# A minibinder against a ComF family protein

Target, a ComF family protein from Rheinheimera baltica: MHKPAFDTLLSVSYYKLPYQHWLQRWKFSHDLAAGDLLTQQLAAVVAQYQQQGGKLPDAILYVPMHRAKQRSRGFNPAEILAQQVAKQLKLPLLTVLYRPHQQQAQVGLSRKQRQRNLRKAFALSSQQPLPANVALVDDVVTTGATANTLCQLLRRHGVKHISLWTVAVTLFD

Starting minibinder, 78 residues: MSESAEPTPEQLEKVWELAEKGRPGGFAFDVETQLLTFFGPESEFEELDPIVRALYSPFIAELEKSGRPVRLRYVPVD

Predicted structure:
Amino acid sequence: MHKPAFDTLLSVSYYKLPYQHWLQRWKFSHDLAAGDLLTQQLAAVVAQYQQQGGKLPDAILYVPMHRAKQRSRGFNPAEILAQQVAKQLKLPLLTVLYRPHQQQAQVGLSRKQRQRNLRKAFALSSQQPLPANVALVDDVVTTGATANTLCQLLRRHGVKHISLWTVAVTLFD
Amino acid sequence: MSESAEPTPEQLEKVWELAEKGRPGGFAFDVETQLLTFFGPESEFEELDPIVRALYSPFIAELEKSGRPVRLRYVPVD
């Protein structure tokens, strides 16, 4: 049986539209009003989950973006979401998760080499143990290999419970 | 055809209105309980239910690969 690497998943997306349109405008057209709306929606979903007896995390992290992509876009949507939700919920934000610099092509690599590269896609900038209960924020999340890799990294550093917080979920890696 | 894919001013205003009232749409899934909870105004649930089931059917199927059924519920946040 395949078991998800996360323990809970919270997402804004009910409707393909307008959320797909707002995501595109925020990410590619720098529409700050769209970004603010989406972050308010995410914070509200988290609050509703808590009202239903859901557990809040001890700290919030976010999925890091490659430096080259962040330079061209100017911001990381996951970081902005995490910052605003953490402020609204009065929860600590940890900025210790990053992408290493290596950008080797996957073409020509063995299956074993590809698995090693995936495990190296993310790193923590601190050796201190993470809190036992964390949220991991991203703007769009897949339930595939990338999510599993991030969750495994977090669990290796002391995390016991992982909640994914996102605007939209996609099935295709 | 592509113009019809753009959100209308009314759709954008409704999303903003719900956010201002603290009654957003959205969902939560808990792996241990297999409970998929949809939040929103109760007046919208009848219209939303078939849309949610159609759009999220592949996602629910992916979650059910664990061998445990996913249970849906709707929680009003009016």

The site centred on the target's Thr8–Ser11 strand, which paired with the binder's first strand. Around it lay the target's Pro18, a helix bearing Gln48, Tyr49 and Gln52, and loops carrying Phe6, Tyr14, Val169 and Leu171.

All structures here, and all gains, losses and ties, were computed rather than measured. Each candidate added mutations to the best binder so far, the parent.

## The Gln48 helix and the paired strands

From what the model says, W16A, F39Y and P58R together likely enhanced binding. Binder Ala16 reached target Pro18, which tryptophan had not steadily touched. Binder Tyr39 kept target Gln48 but left Val45 and Tyr49, and its hydroxyl may suit that polar neighbour. No mutation could be credited alone, and all three entered the parent.

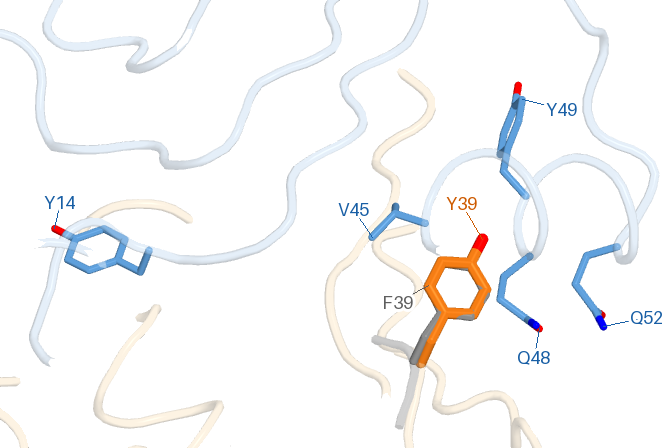
F39Y, with the old side chain gray, the new one orange, and target Val45, Gln48, Tyr49 and Gln52 blue. Throughout, dashed lines are the polar contacts of just the one model drawn; the discussion ignores those that don't recur across predictions.

A16R, F29L and Y39F seemed to diminish predicted affinity. Binder Leu29 kept the backbone hydrogen bond to target Leu9, and Phe39 added target Gln52. Binder Leu55 and Phe59, however, lost target Lys16 and Tyr14 respectively, so the cost may have arisen away from the mutations.

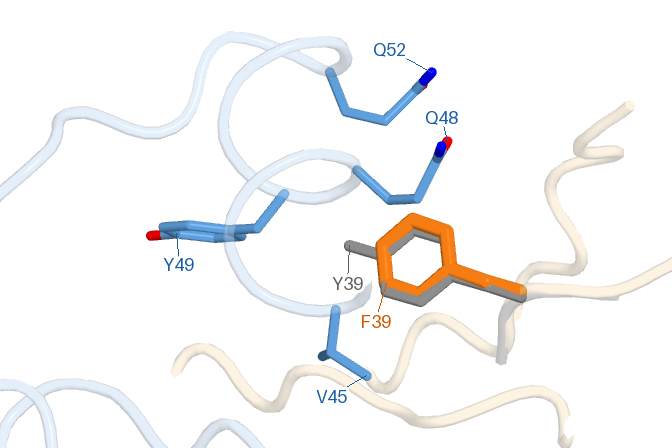
Y39F beside target Gln48, Tyr49 and Gln52.

Carrying P24L, V31A and E62S, the binder was predicted to attach more firmly. Binder Ala31 gave up target Phe6 but kept its backbone bond to Asp7, while binder Phe29 picked up Phe6. Binder Leu24 and Ser62 only grazed the target, leaving the source of the gain unclear. This became the parent.

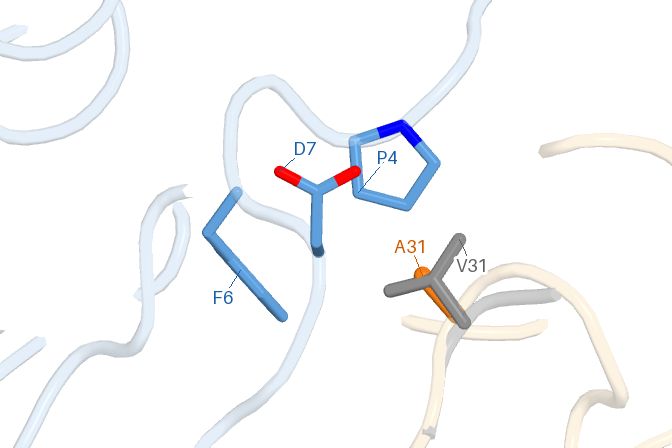
V31A near target Pro4, Phe6 and Asp7.

After F29N, Y39E and V77A, the modelled interface was plausibly far less stable. No reliable pose emerged, so new contacts could not be read. Removing the binder rings that had met target Phe6 and Gln48 may have cost too much packing.

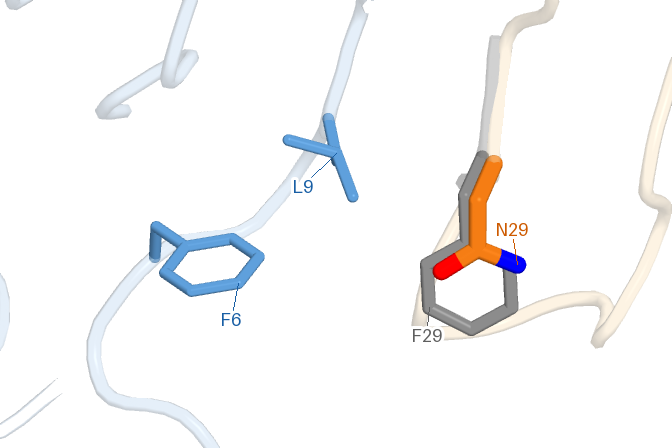
F29N with target Phe6 and Leu9.

## The Tyr14 and Val169 patch and its surroundings

Our model suggested that A16L, A19P and F59I greatly hindered recognition of the target. Binder Ile59 touched target Tyr14 and Leu171 but lost Leu9 and Val169, perhaps lacking the ring's reach. Proline at 19 may also have distorted the binder's first helix, whose contacts shifted toward target Trp22.

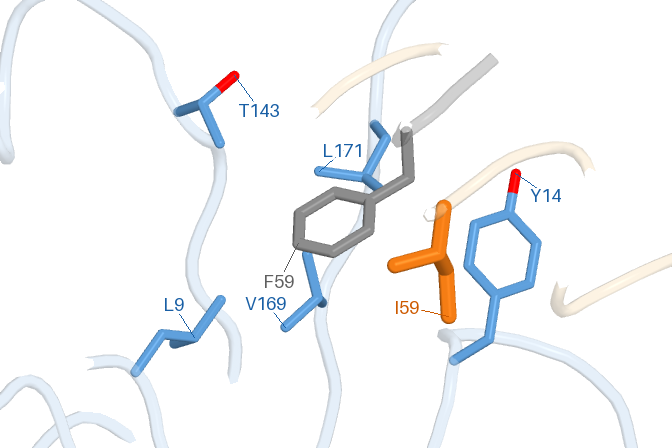
F59I among target Leu9, Tyr14, Val169 and Leu171.

In this binder, Y39W, L55A and R58E reduced predicted binding. Binder Trp39 gained contacts, including a hydrogen bond involving target Tyr14, but the small Ala55 lost target Tyr14 and Lys16. Binder Phe27 also left target Val169, so thinner packing there may have outweighed the larger ring.

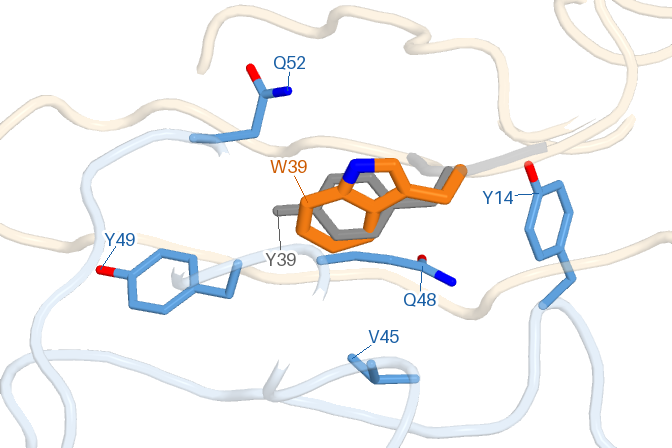
Y39W with target Tyr14, Gln48, Tyr49 and Gln52.

According to the model, A28N, Y39L and F59Y likely diminished binding. Binder Asn28 and Leu39 kept their predecessors' partners, whereas Tyr59 held only target Leu9, losing Tyr14 and Val169. A hydroxyl may fit poorly in this largely nonpolar patch.

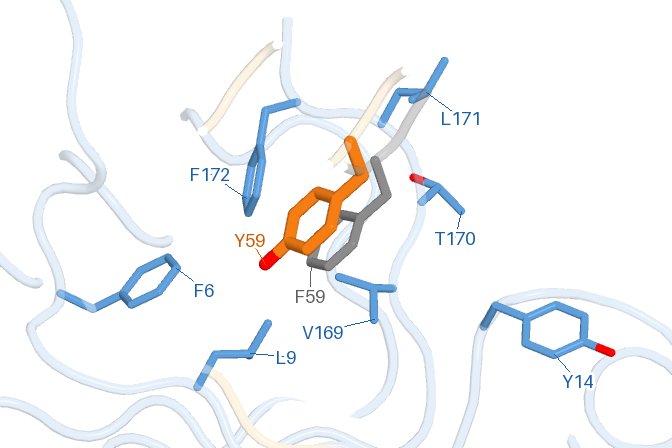
F59Y near target Leu9, Tyr14 and Val169.

## The strand edge at Phe6 and Asp7

L24F, A31P and Y39R seemed to diminish computed affinity sharply. Binder Pro31 packed against target Pro4, Phe6 and Asp7 but lost the backbone bond to Asp7. Proline has no amide hydrogen to donate, a plausible cause, although binder Arg39 also spread onto target Ala44 and Val45.

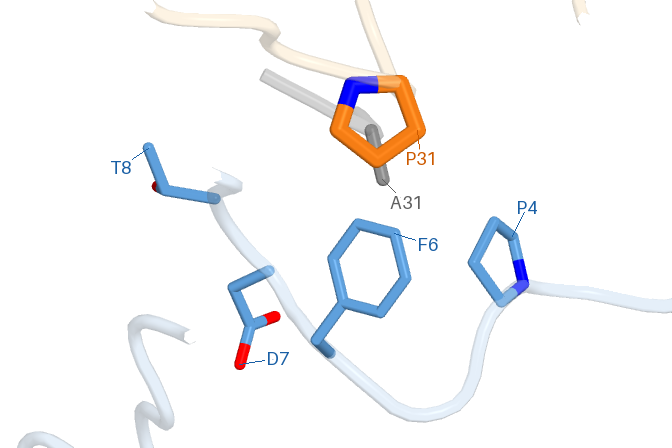
A31P beside target Pro4, Phe6 and Asp7.

With A16Q, A31V and Y39F, the binder was expected to attach about as firmly, and the parent was retained. Binder Val31 kept the bond to target Asp7 and took Phe6 back from binder Phe29, apparently an even trade. The tie also cautioned against attributing much to the hydroxyl of binder Tyr39.

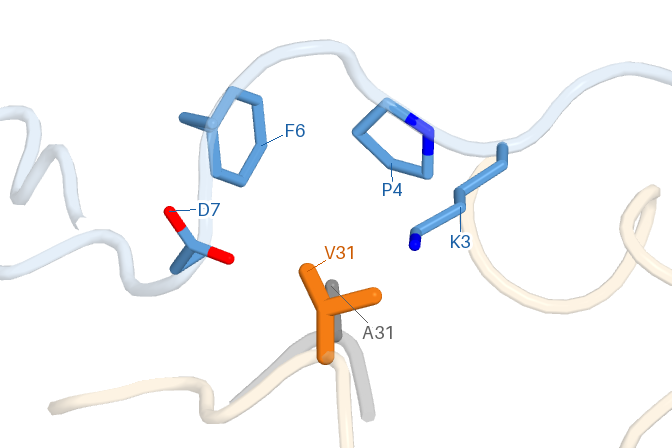
A31V with target Pro4, Phe6 and Asp7.

The predicted interface after F29Y, Y56L and V75I was plausibly less stable. Binder Tyr29 kept its predecessor's contacts and added packing against target Leu9, while Ile75 stayed on target Gln52. Binder Leu56, having no hydroxyl, lost the hydrogen bond to the backbone of target Tyr14, which may explain the decline.

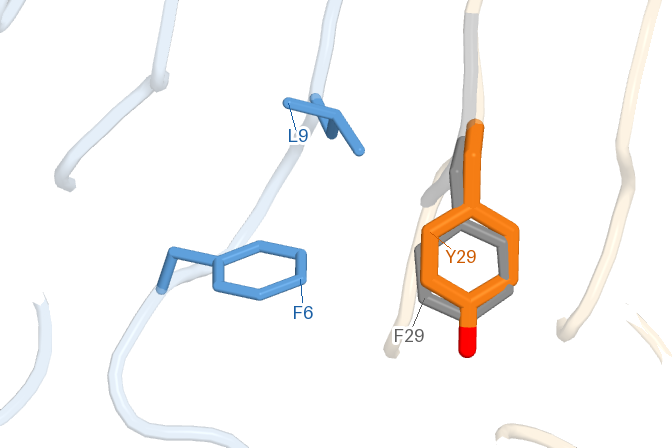
F29Y next to target Phe6 and Leu9.

## The loop from Ser13 to Lys16

The model suggested that L55Q, Y56L and V77H severely hindered recognition. The bond from binder position 56 to target Tyr14 was again missing. Polar Gln55 abandoned target Tyr14 and Lys16, and binder His77 lost target Gln48. Loosening both flanks at once may account for the size of the drop.

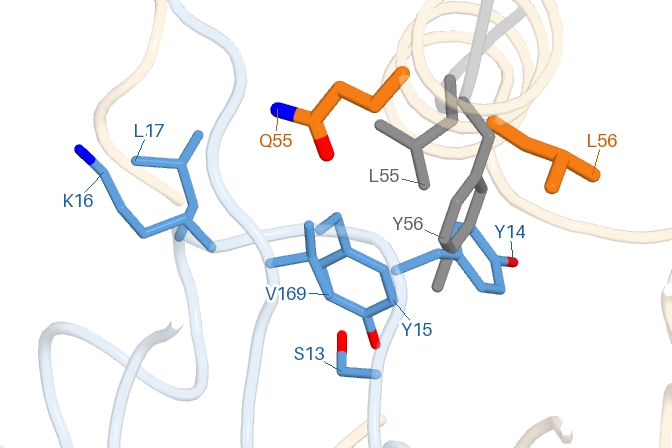
Y56L and L55Q along target Tyr14, Tyr15 and Lys16.

E20Q, R58W and F59Q reduced computed binding in this design. Binder Trp58 stayed on target Leu171, but Gln59 lost target Leu9 and Val169, and Gln20 lost target Trp22. An amide probably substituted poorly for a phenyl ring among those aliphatic side chains.

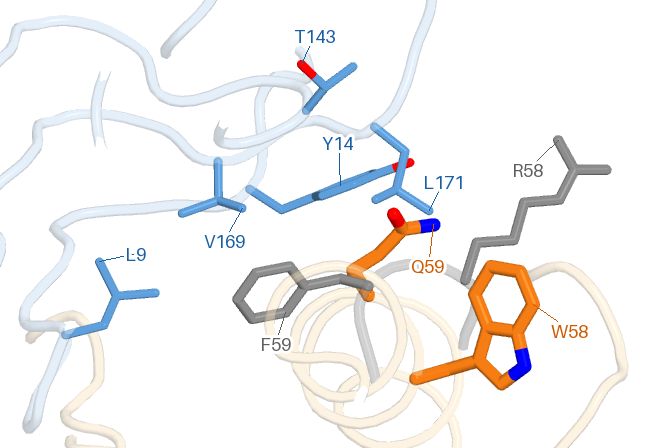
F59Q and R58W near target Leu9, Tyr14, Val169 and Leu171.

Judging by the model, F27L, L55Y and K65L likely weakened binding. Binder Leu27 kept its backbone bond to target Ser11 but no longer reached Ser13 or Val169, and Tyr55 lost target Lys16. Binder Leu65 found target Pro4, but the whole pose shifted, making individual effects hard to separate.

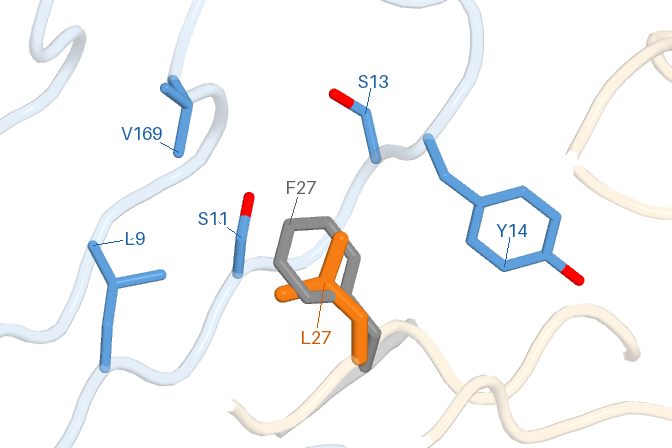
F27L with target Ser11, Ser13 and Val169.

## Side chains along the paired strands

F29Y, D30L and V77A seemed to leave predicted affinity roughly intact, and were not carried forward. Binder Tyr29 again covered target Phe6 and Leu9, and Leu30 added target Tyr49. These gains may have offset binder Ala77 only brushing target Gln48 and Ala28 leaving target Leu10.

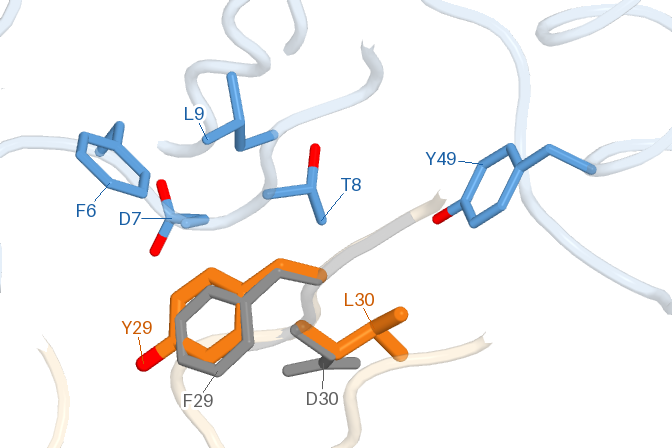
F29Y and D30L beside target Phe6, Thr8, Leu9 and Tyr49.

Bearing A31T, R58K and V77L, the binder was modelled as attaching with about equal firmness, so the parent stood. Binder Thr31 added a second hydrogen bond to target Asp7 and touched Phe6, which binder Phe29 lost. Binder Lys58 stayed on target Leu171, much like arginine. The extra bond brought no evident net benefit in this combination.

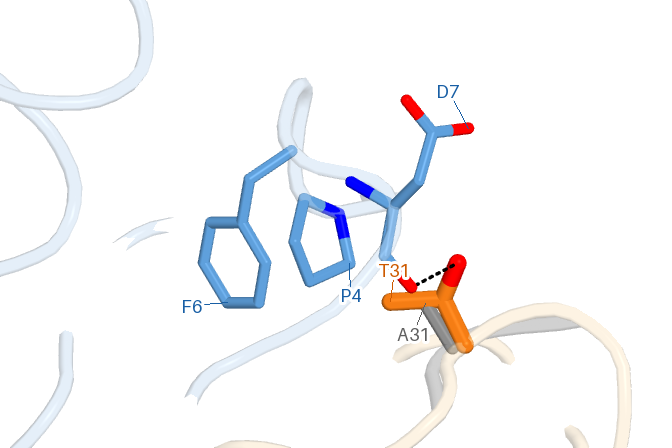
A31T near target Pro4, Phe6 and Asp7.

After A19V, A28V and F29S, the computed interface was plausibly much less stable. Both new valines kept the alanines' partners, and binder Ser29 retained the backbone bond to target Leu9 but lost Phe6. Strand pairing may not suffice without a bulky side chain here, though crowding by the valines could not be excluded.

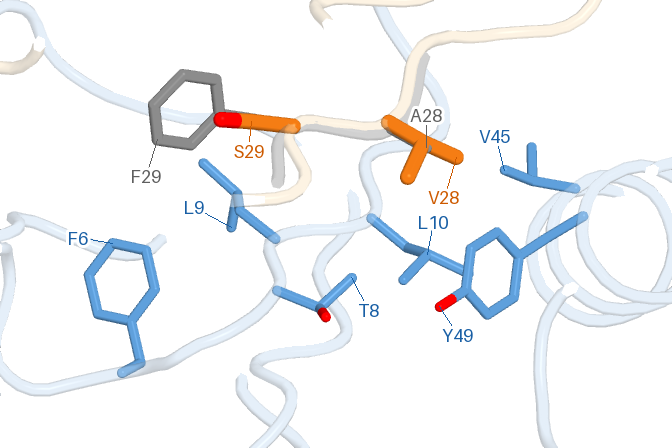
A28V and F29S with target Phe6, Leu9, Leu10 and Tyr49.

## What the target favors

The best design carried W16A, P24L, V31A, F39Y, P58R and E62S. It was predicted to bind far better than the starting design, with a confidently modelled interface.

Its sequence: MSESAEPTPEQLEKVAELAEKGRLGGFAFDAETQLLTFYGPESEFEELDPIVRALYSRFIASLEKSGRPVRLRYVPVD

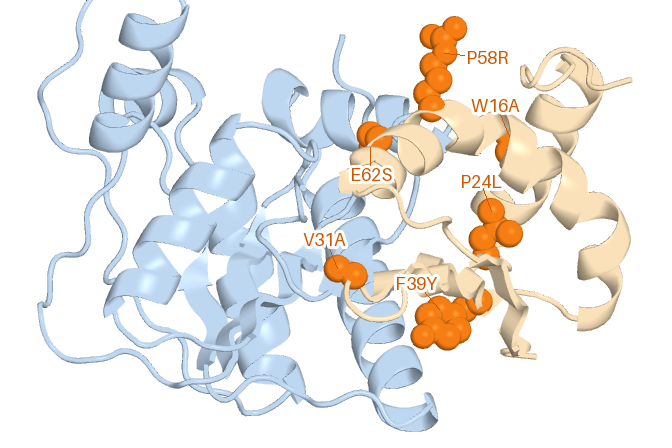
The whole final complex, with the target pale blue, the binder pale orange, and side chains that differ from the start as orange spheres.

Because mutations came in groups, preferences at single positions remain inferences. The predictions favored backbone pairing of binder positions 27, 29 and 31 with target Ser11, Leu9 and Asp7. Position 29 did best with phenylalanine or tyrosine, while 31 accepted alanine, valine or threonine.

Beside the strands, they favored phenylalanine at binder positions 27 and 59 to cover target Val169, leucine at 55 against target Tyr14 and Lys16, and tyrosine at 56 to bond with the Tyr14 backbone. On the flanks, tyrosine or phenylalanine at binder 39 suited target Gln48, arginine or lysine at 58 lay on target Leu171, and binder Ala19 and Glu20 covered target Pro18.

The predictions argued against proline at binder positions 19 or 31, small polar residues at 29, charges at 39, and replacing the side chains at 55, 56 or 59 with any of those tried.